# Reading a nanobody interface on the RoqA carrier domain

The nanobody in this tutorial covers a helical surface on the carrier domain of nonribosomal peptide synthase RoqA from Penicillium rubens. On this surface, an exposed isoleucine and methionine lie beside a threonine and several positively charged arginines. All structures here are computed models of the complex, and all binding outcomes are predictions drawn from them, not measurements.

Target sequence: KPTTEQERFVRASFATALSLNEEAIGMDDSFFALGGDSITAMRVLTLCRRRNMAISMQEFLSKNTVTLFCKHVILIQ

Starting nanobody: QVQLQESGGGLVQAGGSLRLSCAASGSISDDAIVGWYRQAPGKQREFVAISDDEESLYAGSVKGRFTISRDNAKNTVYLQMNSLEPEDTAVYYCNVFIGGVDYWGQGTQVTVSA

A model of the two together, with the target as the first chain:
């Protein structure tokens, strides 16, 4: 379960990019195991950047769960 | 909402070049993902190129030959296609993903003759 606003938003971004319900996204589910790919990953990164959260594609490939994303995201202004 | 209109398609001999344009009726913000896809007769639509403001990704079959770009001031997306091959023959579709929504154009035909 998400416990922070960042976690809620990142989980929602996974859901939007993958066309899944948010409830289908576990906090420790790999984005790629849920059916993600490089194209849908770029969508997650772009959605999060709109909310001033940045992570590189290279970093996301290894930090690919909601929990890991949130631990490694950089807040930008 | 956003309407997309492709242009620049046509008939070209193998080895030739074309530049496709995609004019958007609405604003394309810096946080949009722009893209090009194509569909050859009898095949499913396939990925060609996408880009955000930082990175571009290309299908392996077009990498090094095609370049996606955009001019946000003109709300226009481009695809420069060089070294065209007959296998590039398809209808090319412009795509913009912004605010969680995909927008698609009507397509422009590209035909590459041997």
């Amino acid at each position: 379960k998400p416990t922070t606003e960042q976690e809620r938003f990142v989980r929602a971004s996974f859901a939007t990019a993958l066309s899944l319900n948010e409830e289908a996204i576990g906090m420790d589910d790999s984005f790629f195991a849920l059916g993600g790919d490089s194209i849908t990953a770029m969508r997650v990164l772009t959605l999060c950047r709109r909310r001033n959260m940045a992570i590189s594609m290279q970093e996301f490939l290894s930090k690919n769960t909601v929990t890991l994303f949130c631990k490694h995201v950089i807040l930008i202004q | 909402q956003v309407q997309l209109q492709e242009s620049g398609g046509g008939l070209v001999q193998a080895g030739g070049s074309l530049r496709l344009s995609c004019a958007a009726s609405g604003s394309i913000s810096d946080d949009a993902i722009v893209g090009w896809y194509r569909q050859a007769p009898g095949k499913q639509r396939e990925f060609v190129a996408i880009s955000d403001d930082e990175e571009s990704l290309y299908a392996g079959s077009v990498k090094g030959r095609f370049t996606i770009s955009r001019d946000n001031a003109k709300n226009t997306v481009y695809l420069q296609m060089n070294s065209l091959e007959p296998e590039d023959t398809a209808v090319y579709y412009c795509n913009v993903f912004i605010g969680g929504v995909d927008y698609w154009g009507q397509g422009t035909q590209v035909t590459v003759s041997a």

Residues are numbered sequentially along each chain, not by an antibody scheme. Target residues are marked as such, and all others belong to the nanobody, whose binding loops are CDR1, CDR2 and CDR3.

At the start, I33, F47, I50 and L57 between them cover target I39 and M42, while F97 rests against target R43. Salt bridges join D31 to target R50, D52 and E54 to target R49, and D102 to target R43. Each variant is built from and compared with the current lead, initially this design. Mutations come in pairs, so explanations involving either one are inferences.

## 1. D31S and N95T

Q: What follows from D31S in CDR1 together with N95T in CDR3?

A: Predicted affinity decreases, and the starting design stays. Serine cannot replace the salt bridge from D31 to target R50, whereas N95 only grazes target R43. The missing charge is a plausible cause, but the variant cannot be placed reliably on the target.

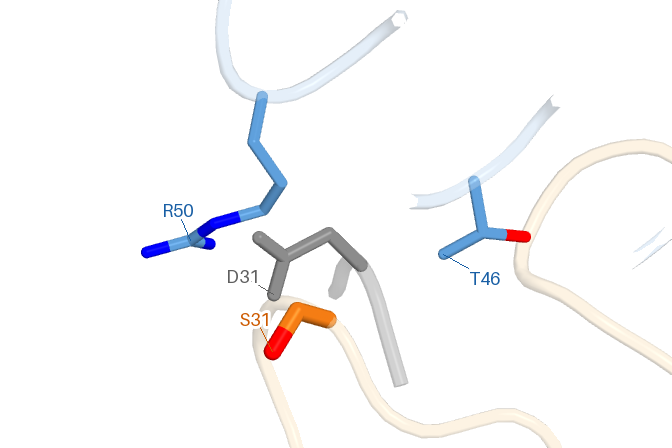
D31S is shown near target T46 and R50, with the old side chain gray, the new one orange and target residues blue. Here and below, any dashes link polar atoms that lie close in one sampled model; the text counts only contacts that most of the models share.

## 2. L57Y and F97A

Q: How does the design fare with L57Y in CDR2 and F97A in CDR3?

A: It ranks worse and is dropped. In the current lead, L57 contacts target S38 and M42, and F97 lies against target R43. Tyrosine may crowd the first site and alanine may leave the second uncovered, though the new contacts are uncertain.

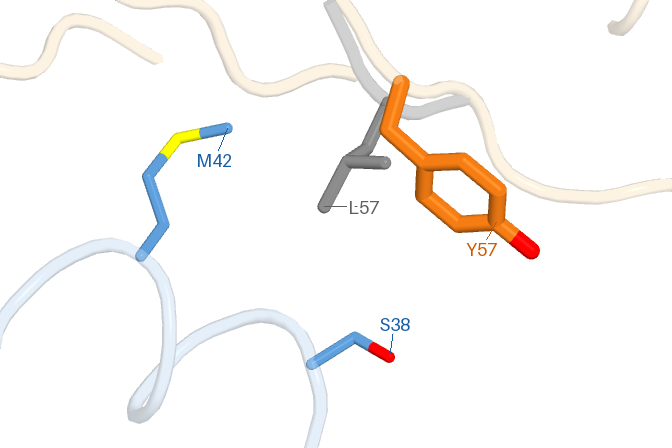
L57Y is overlaid on the earlier design's pose, beside target S38 and M42.

## 3. D31E and D52L

Q: What happens when D31E lengthens a CDR1 acid and D52L makes a CDR2 position nonpolar?

A: Predicted binding is essentially unchanged, and neither mutation is kept. E31 preserves the salt bridge to target R50 and adds a backbone hydrogen bond to target T46. L52 contacts target M42 and T46 but cannot pair with target R49. E54 also loses its bridge to that arginine, while D53 forms one, so gains and losses may cancel.

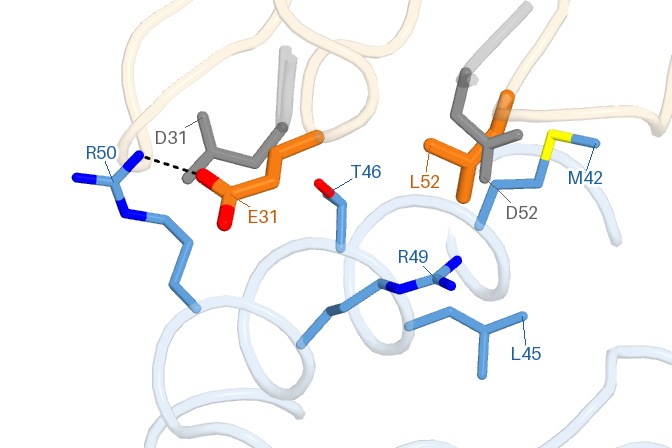
D31E and D52L appear with target M42, L45, T46, R49 and R50.

## 4. S29G and I33F

Q: What is the effect of S29G and I33F, both in CDR1?

A: Predicted binding is reduced, so the pair is discarded. S29 only brushes target R50, but I33 nestles among target M42, R43 and T46. A phenyl ring may be too bulky there, although no dependable model of the variant complex confirms this.

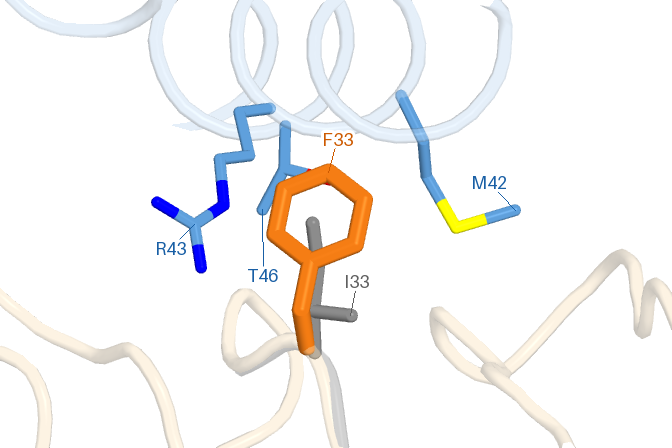
I33F is superimposed on the earlier design's pose, with target M42, R43 and T46.

## 5. E54W and L57I

Q: How does the design respond to E54W and L57I in CDR2?

A: Predicted affinity increases greatly, and this variant becomes the current lead. Position 54 gives up its salt bridge to target R49, and the tryptophan lies against target R49, A54 and I76. I57 keeps target M42 and exchanges target S38 for target M57. Elsewhere, D52 gains a hydrogen bond to target T46, E55 meets target R49, and F47 leaves target I39.

An arginine offers a hydrocarbon stem and a flat tip as well as a charge, which may explain why a broad aromatic ring suits this site.

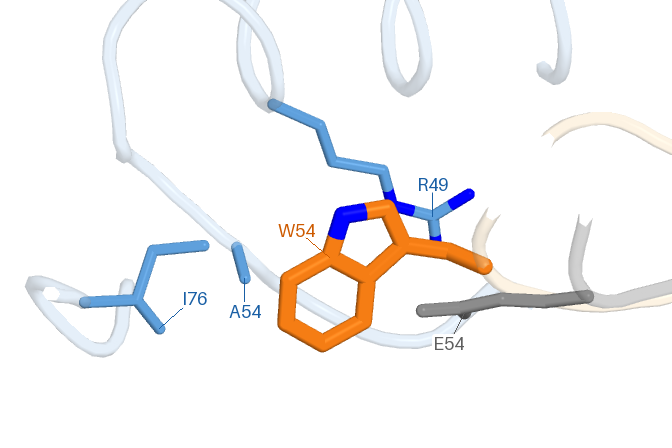
E54W is drawn with target R49, A54 and I76.

## 6. E55L and F97D

Q: What if E55L removes an acid from CDR2 while F97D adds one to CDR3?

A: The variant ranks far worse and is set aside. In the current lead, E55 contacts target S56, pairs with target R49 and hydrogen-bonds to the backbone of target M57. Leucine cannot make those polar links, and aspartate lacks the ring that F97 lays against target R43. Either loss could matter, as the variant's placement is unresolved.

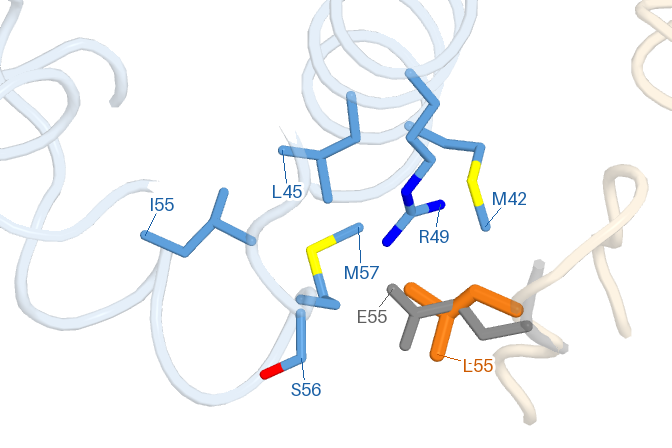
E55L is laid onto the earlier design's pose, among target M42, L45, R49, I55, S56 and M57.

## 7. D52N and F97W

Q: Where does a variant with D52N in CDR2 and F97W in CDR3 rank?

A: It ranks better, and both mutations are carried forward. N52 loses the salt bridge to target R49 but retains contact with target M42 and the hydrogen bond to target T46. W97 extends beyond target R43 to target T16 and L47, plausibly burying more surface.

Meanwhile, F47 returns to target I39, E55 leaves target R49, and W54 moves from target A54 and I76 to target L45 and T46.

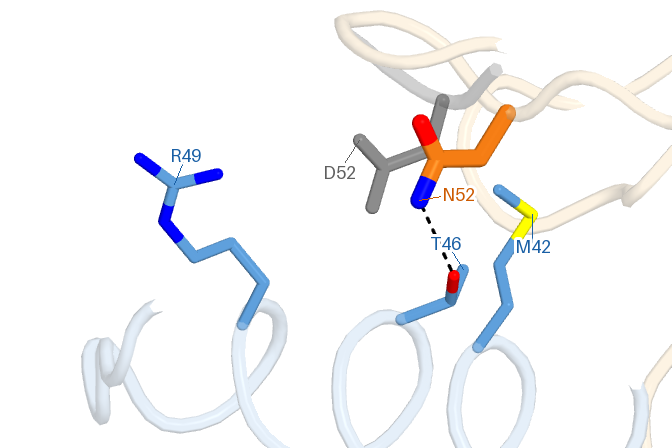
D52N is shown beside target M42, T46 and R49.

## 8. D31S and S56G

Q: What comes of pairing D31S in CDR1 with S56G in CDR2?

A: Predicted affinity decreases, and the current lead stands. S31 still touches target R50 but forms no salt bridge. Position 56 skims target M42 either way. The lost charge pair is the likelier explanation, though glycine could also loosen the loop.

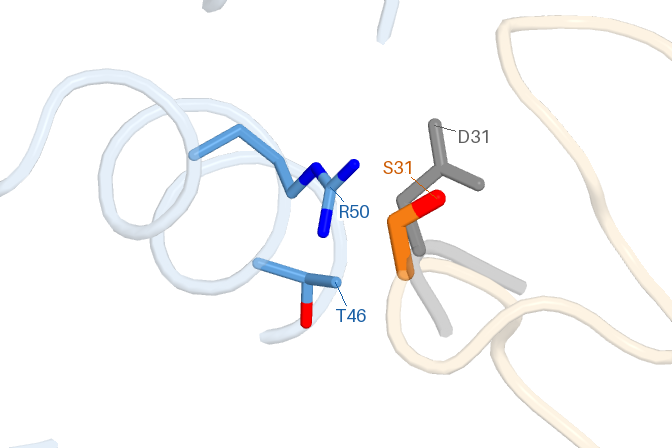
D31S appears with target T46 and R50.

## 9. E55A and G99R

Q: What do E55A in CDR2 and G99R in CDR3 do together?

A: Predicted binding is improved, making this the current lead. A55 retains little of the glutamate's contact with target M42, and W54 leaves target T46. Where G99 scarcely reaches target T16 and L47, R99 rests against that leucine, although its charge comes near target R50. The added packing may outweigh the repulsion, but the contacts do not clearly explain the gain.

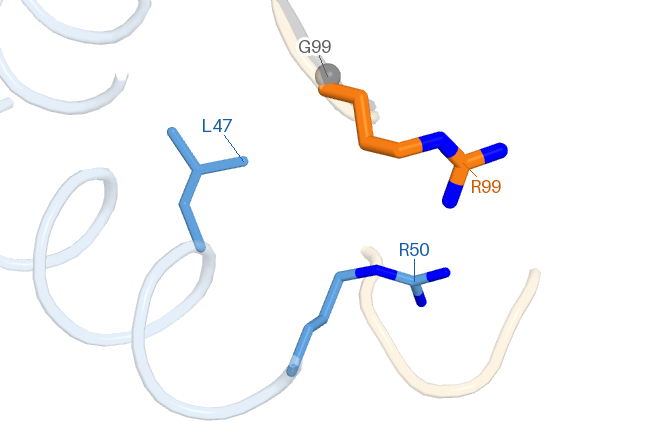
G99R is drawn beside target L47 and R50.

## 10. I28L and S56A

Q: How do I28L in CDR1 and S56A in CDR2 affect the ranking?

A: The variant ranks about the same and is not adopted. Neither residue at 28 makes a lasting target contact, and both at 56 only graze target M42. These modest changes appear to leave the interface undisturbed.

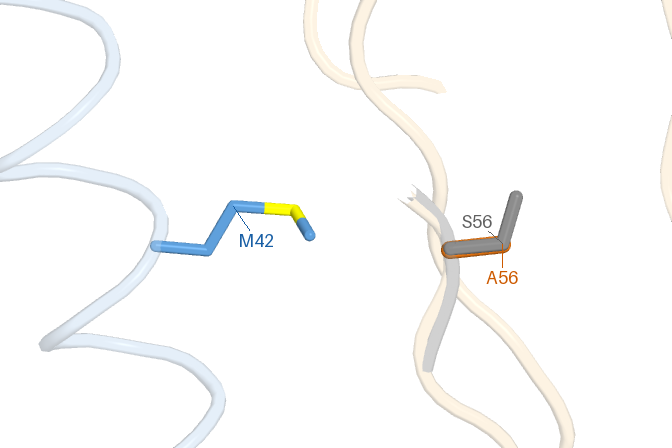
S56A is shown near target M42.

## 11. I50T and N52I

Q: What if I50T makes one CDR2 position polar and N52I makes another nonpolar?

A: Predicted affinity decreases sharply, and neither is kept. Unlike I50, T50 misses target I39, holding only target M42. I52 touches target M42 and T46 without the hydrogen bond to the threonine. Since leucine at 52 is tolerated in variant 3, the loss at 50 may matter more, though the backgrounds differ.

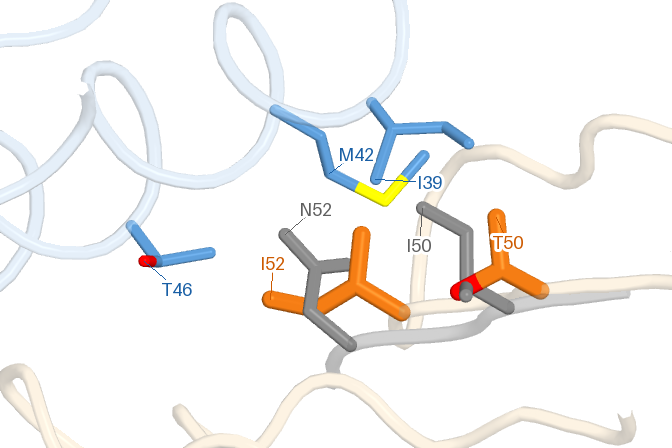
N52I and I50T appear with target I39, M42 and T46.

## 12. W54D and W97I

Q: What is the result of W54D in CDR2 combined with W97I in CDR3?

A: The design ranks far worse, so both tryptophans stay. In the current lead, W54 covers target L45 and R49, and W97 covers target T16, R43 and L47. Smaller side chains probably cannot span these patches, though the variant yields no trustworthy arrangement to inspect.

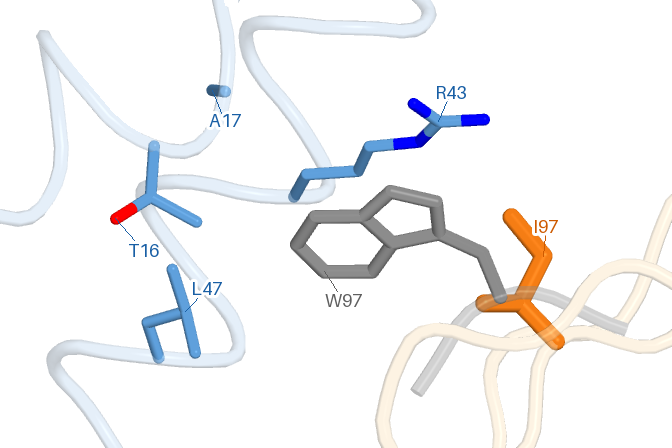
W97I is drawn with target T16, A17, R43 and L47.

## 13. D31L and I50M

Q: How does the nanobody fare with D31L in CDR1 and I50M in CDR2?

A: Predicted binding is greatly reduced, and the variant is dropped. L31 touches target R50 without the salt bridge, while M50 keeps target I39 and M42. W54 gains target T46 and A55 gains target M42, but R99 shifts from target L47 to target R50. Removing an acid beside these like charges may be costly, as may methionine's flexibility.

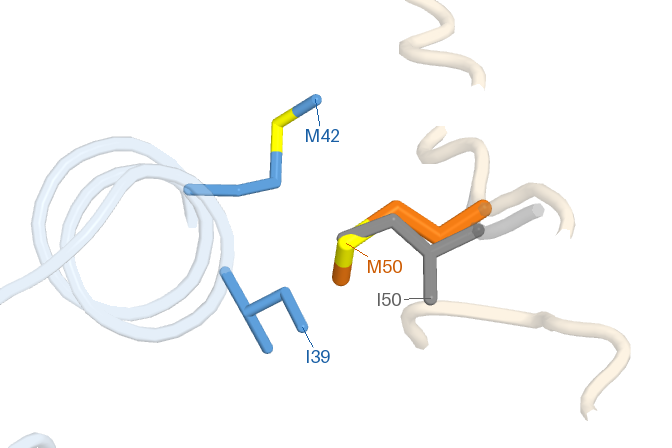
I50M is shown against target I39 and M42.

## 14. N52D and W97F

Q: What happens when N52D and W97F restore starting residues in CDR2 and CDR3?

A: A large decrease in predicted affinity leaves the current lead in place. D52 regains the bridge to target R49 but lacks the hydrogen bond to target T46, and F97 falls short of target T16. W54 also loses target L45, and R99 moves from target L47 to target R50. The charge pair apparently cannot compensate.

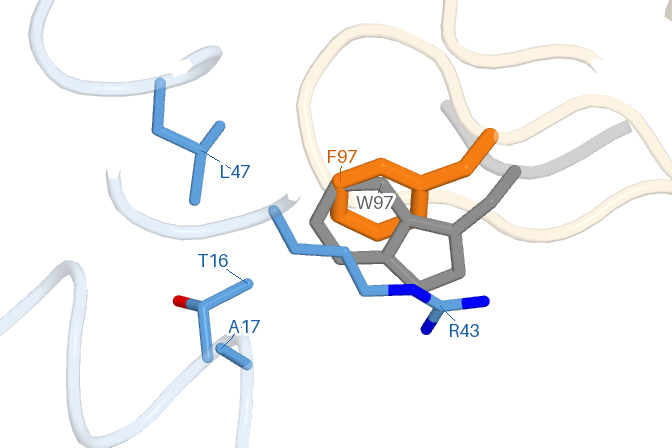
W97F appears among target T16, A17, R43 and L47.

## 15. N52D and R99M

Q: And if N52D in CDR2 comes with R99M in CDR3?

A: This variant ranks far worse and is discarded. D52 keeps the hydrogen bond to target T46 and adds a bridge to target R49, while M99 touches target R50 without repulsion. Those changes look favorable, so the cost may lie in lost packing: position 99 leaves target L47, and W54 leaves target L45.

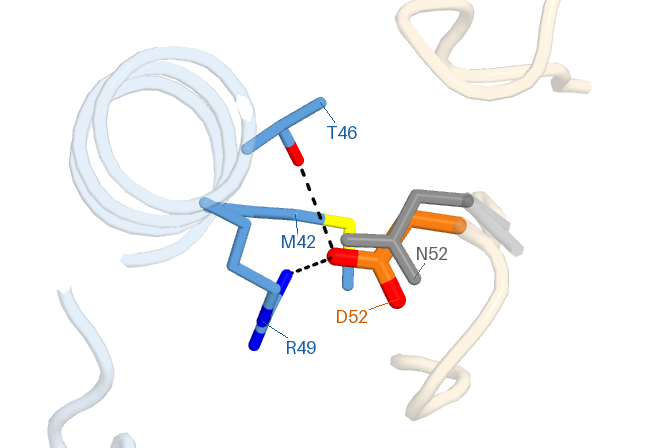
N52D is drawn with target M42, T46 and R49.

## 16. S56V and R99W

Q: What effect do S56V in CDR2 and R99W in CDR3 have?

A: Predicted binding is strongly reduced, and neither carries forward. V56, like serine, hardly meets target M42, and N52 loses its contact with that methionine. W99 keeps target L47 and also lies against target R50. These contacts do not readily explain so large a drop.

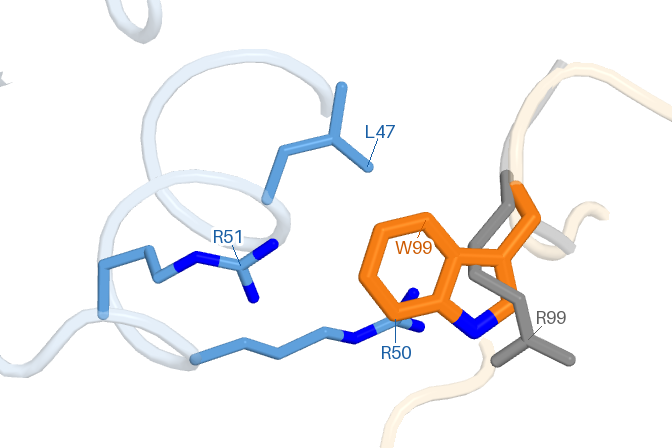
R99W is shown with target L47, R50 and R51.

## 17. D31S and N52D

Q: What if D31S takes an acid from CDR1 and N52D puts one in CDR2?

A: Predicted affinity decreases steeply, so the current lead remains. S31 loses the bridge to target R50. D52 keeps the hydrogen bond to target T46 but forms no salt bridge. W54 and R99 lose target L45 and L47, respectively. With net charge unchanged, the location of the acid seems to matter.

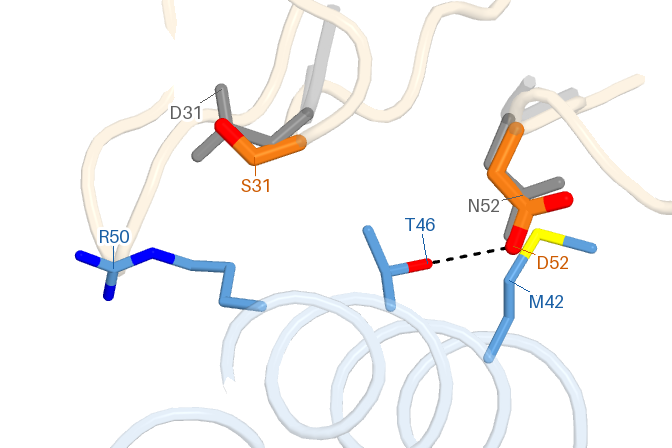
N52D and D31S appear beside target M42, T46 and R50.

## 18. I33V and I57P

Q: Where do I33V in CDR1 and I57P in CDR2 leave the design?

A: It ranks far worse and is not retained. V33 still reaches target M42, R43 and T46, while P57 keeps target M42 but loses target S38, which I57 now touches. The nanobody also shifts on the target, perhaps because proline constrains the backbone or valine fills less space.

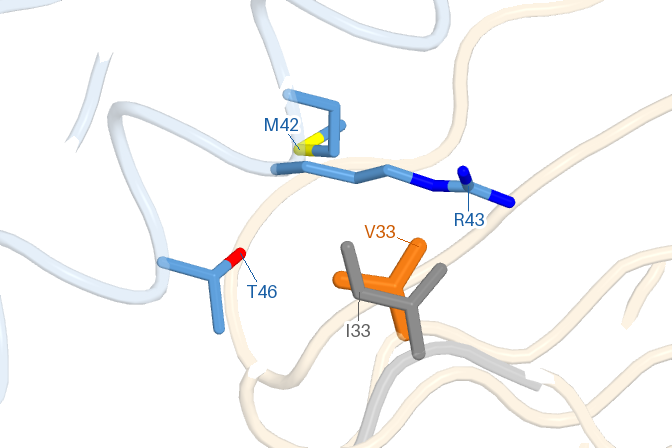
I33V is drawn among target M42, R43 and T46.

## 19. W54D and G100E

Q: What follows when W54D in CDR2 and G100E in CDR3 each add an acid?

A: Predicted binding is much reduced, and the pair is rejected. D54 makes no stable contact where tryptophan covers target L45 and R49. E100 meets target T16 more fully than glycine does, but W97 loses that threonine and R99 loses target L47. Negative charge seems a poor substitute for this packing.

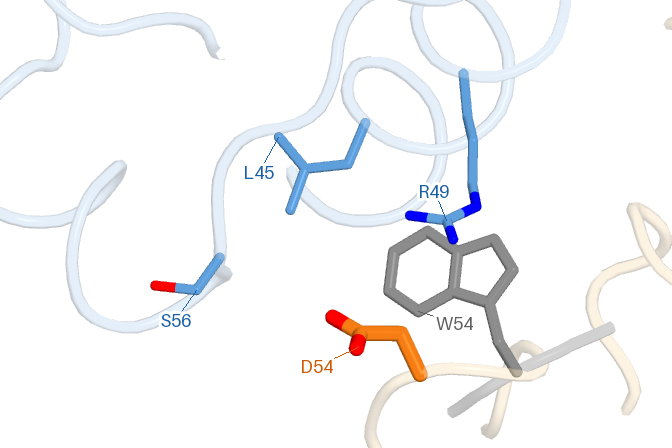
W54D is shown with target L45, R49 and S56.

## The final design and what the target favors

Variant 9 is the best overall and ranks far better than the start. It carries D52N, E54W, E55A, L57I, F97W and G99R, and its interface is modeled with confidence.

Final nanobody: QVQLQESGGGLVQAGGSLRLSCAASGSISDDAIVGWYRQAPGKQREFVAISNDWASIYAGSVKGRFTISRDNAKNTVYLQMNSLEPEDTAVYYCNVWIRGVDYWGQGTQVTVSA

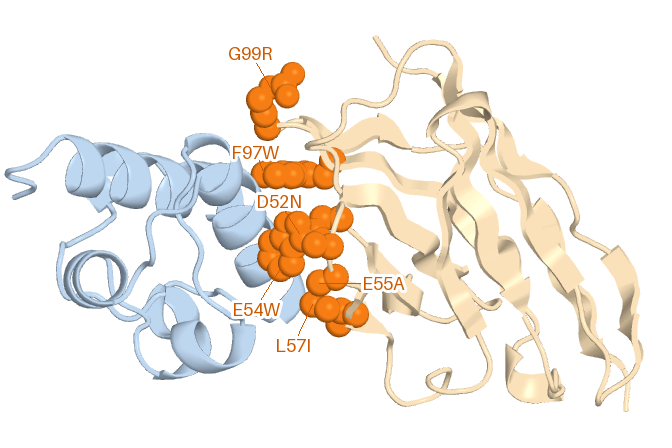
The whole final complex shows the target in pale blue, the nanobody in pale orange and side chains that differ from the start as orange spheres.

The predictions favor a nonpolar center, with isoleucines at 33, 50 and 57 around target M42 and framework F47 on target I39. On either side they favor broad aromatic rings, W54 across target L45 and R49, and W97 across target T16, R43 and L47.

The preferred polar contacts are specific: an acid at 31 for target R50, and a neutral hydrogen-bonding asparagine at 52 for target T46. D102 pairs with target R43 but is untested. R99 on target L47 belongs to the favored combination, for reasons that remain unclear.

Although no mutation is tested alone, the predictions argue against shrinking the tryptophans, reshaping the central isoleucines, removing the acid at 31, or adding acids at 52, 54 or 97 simply because target arginines are near. They favor covering those arginines and their neighboring leucines with large side chains while keeping the well-placed salt bridges.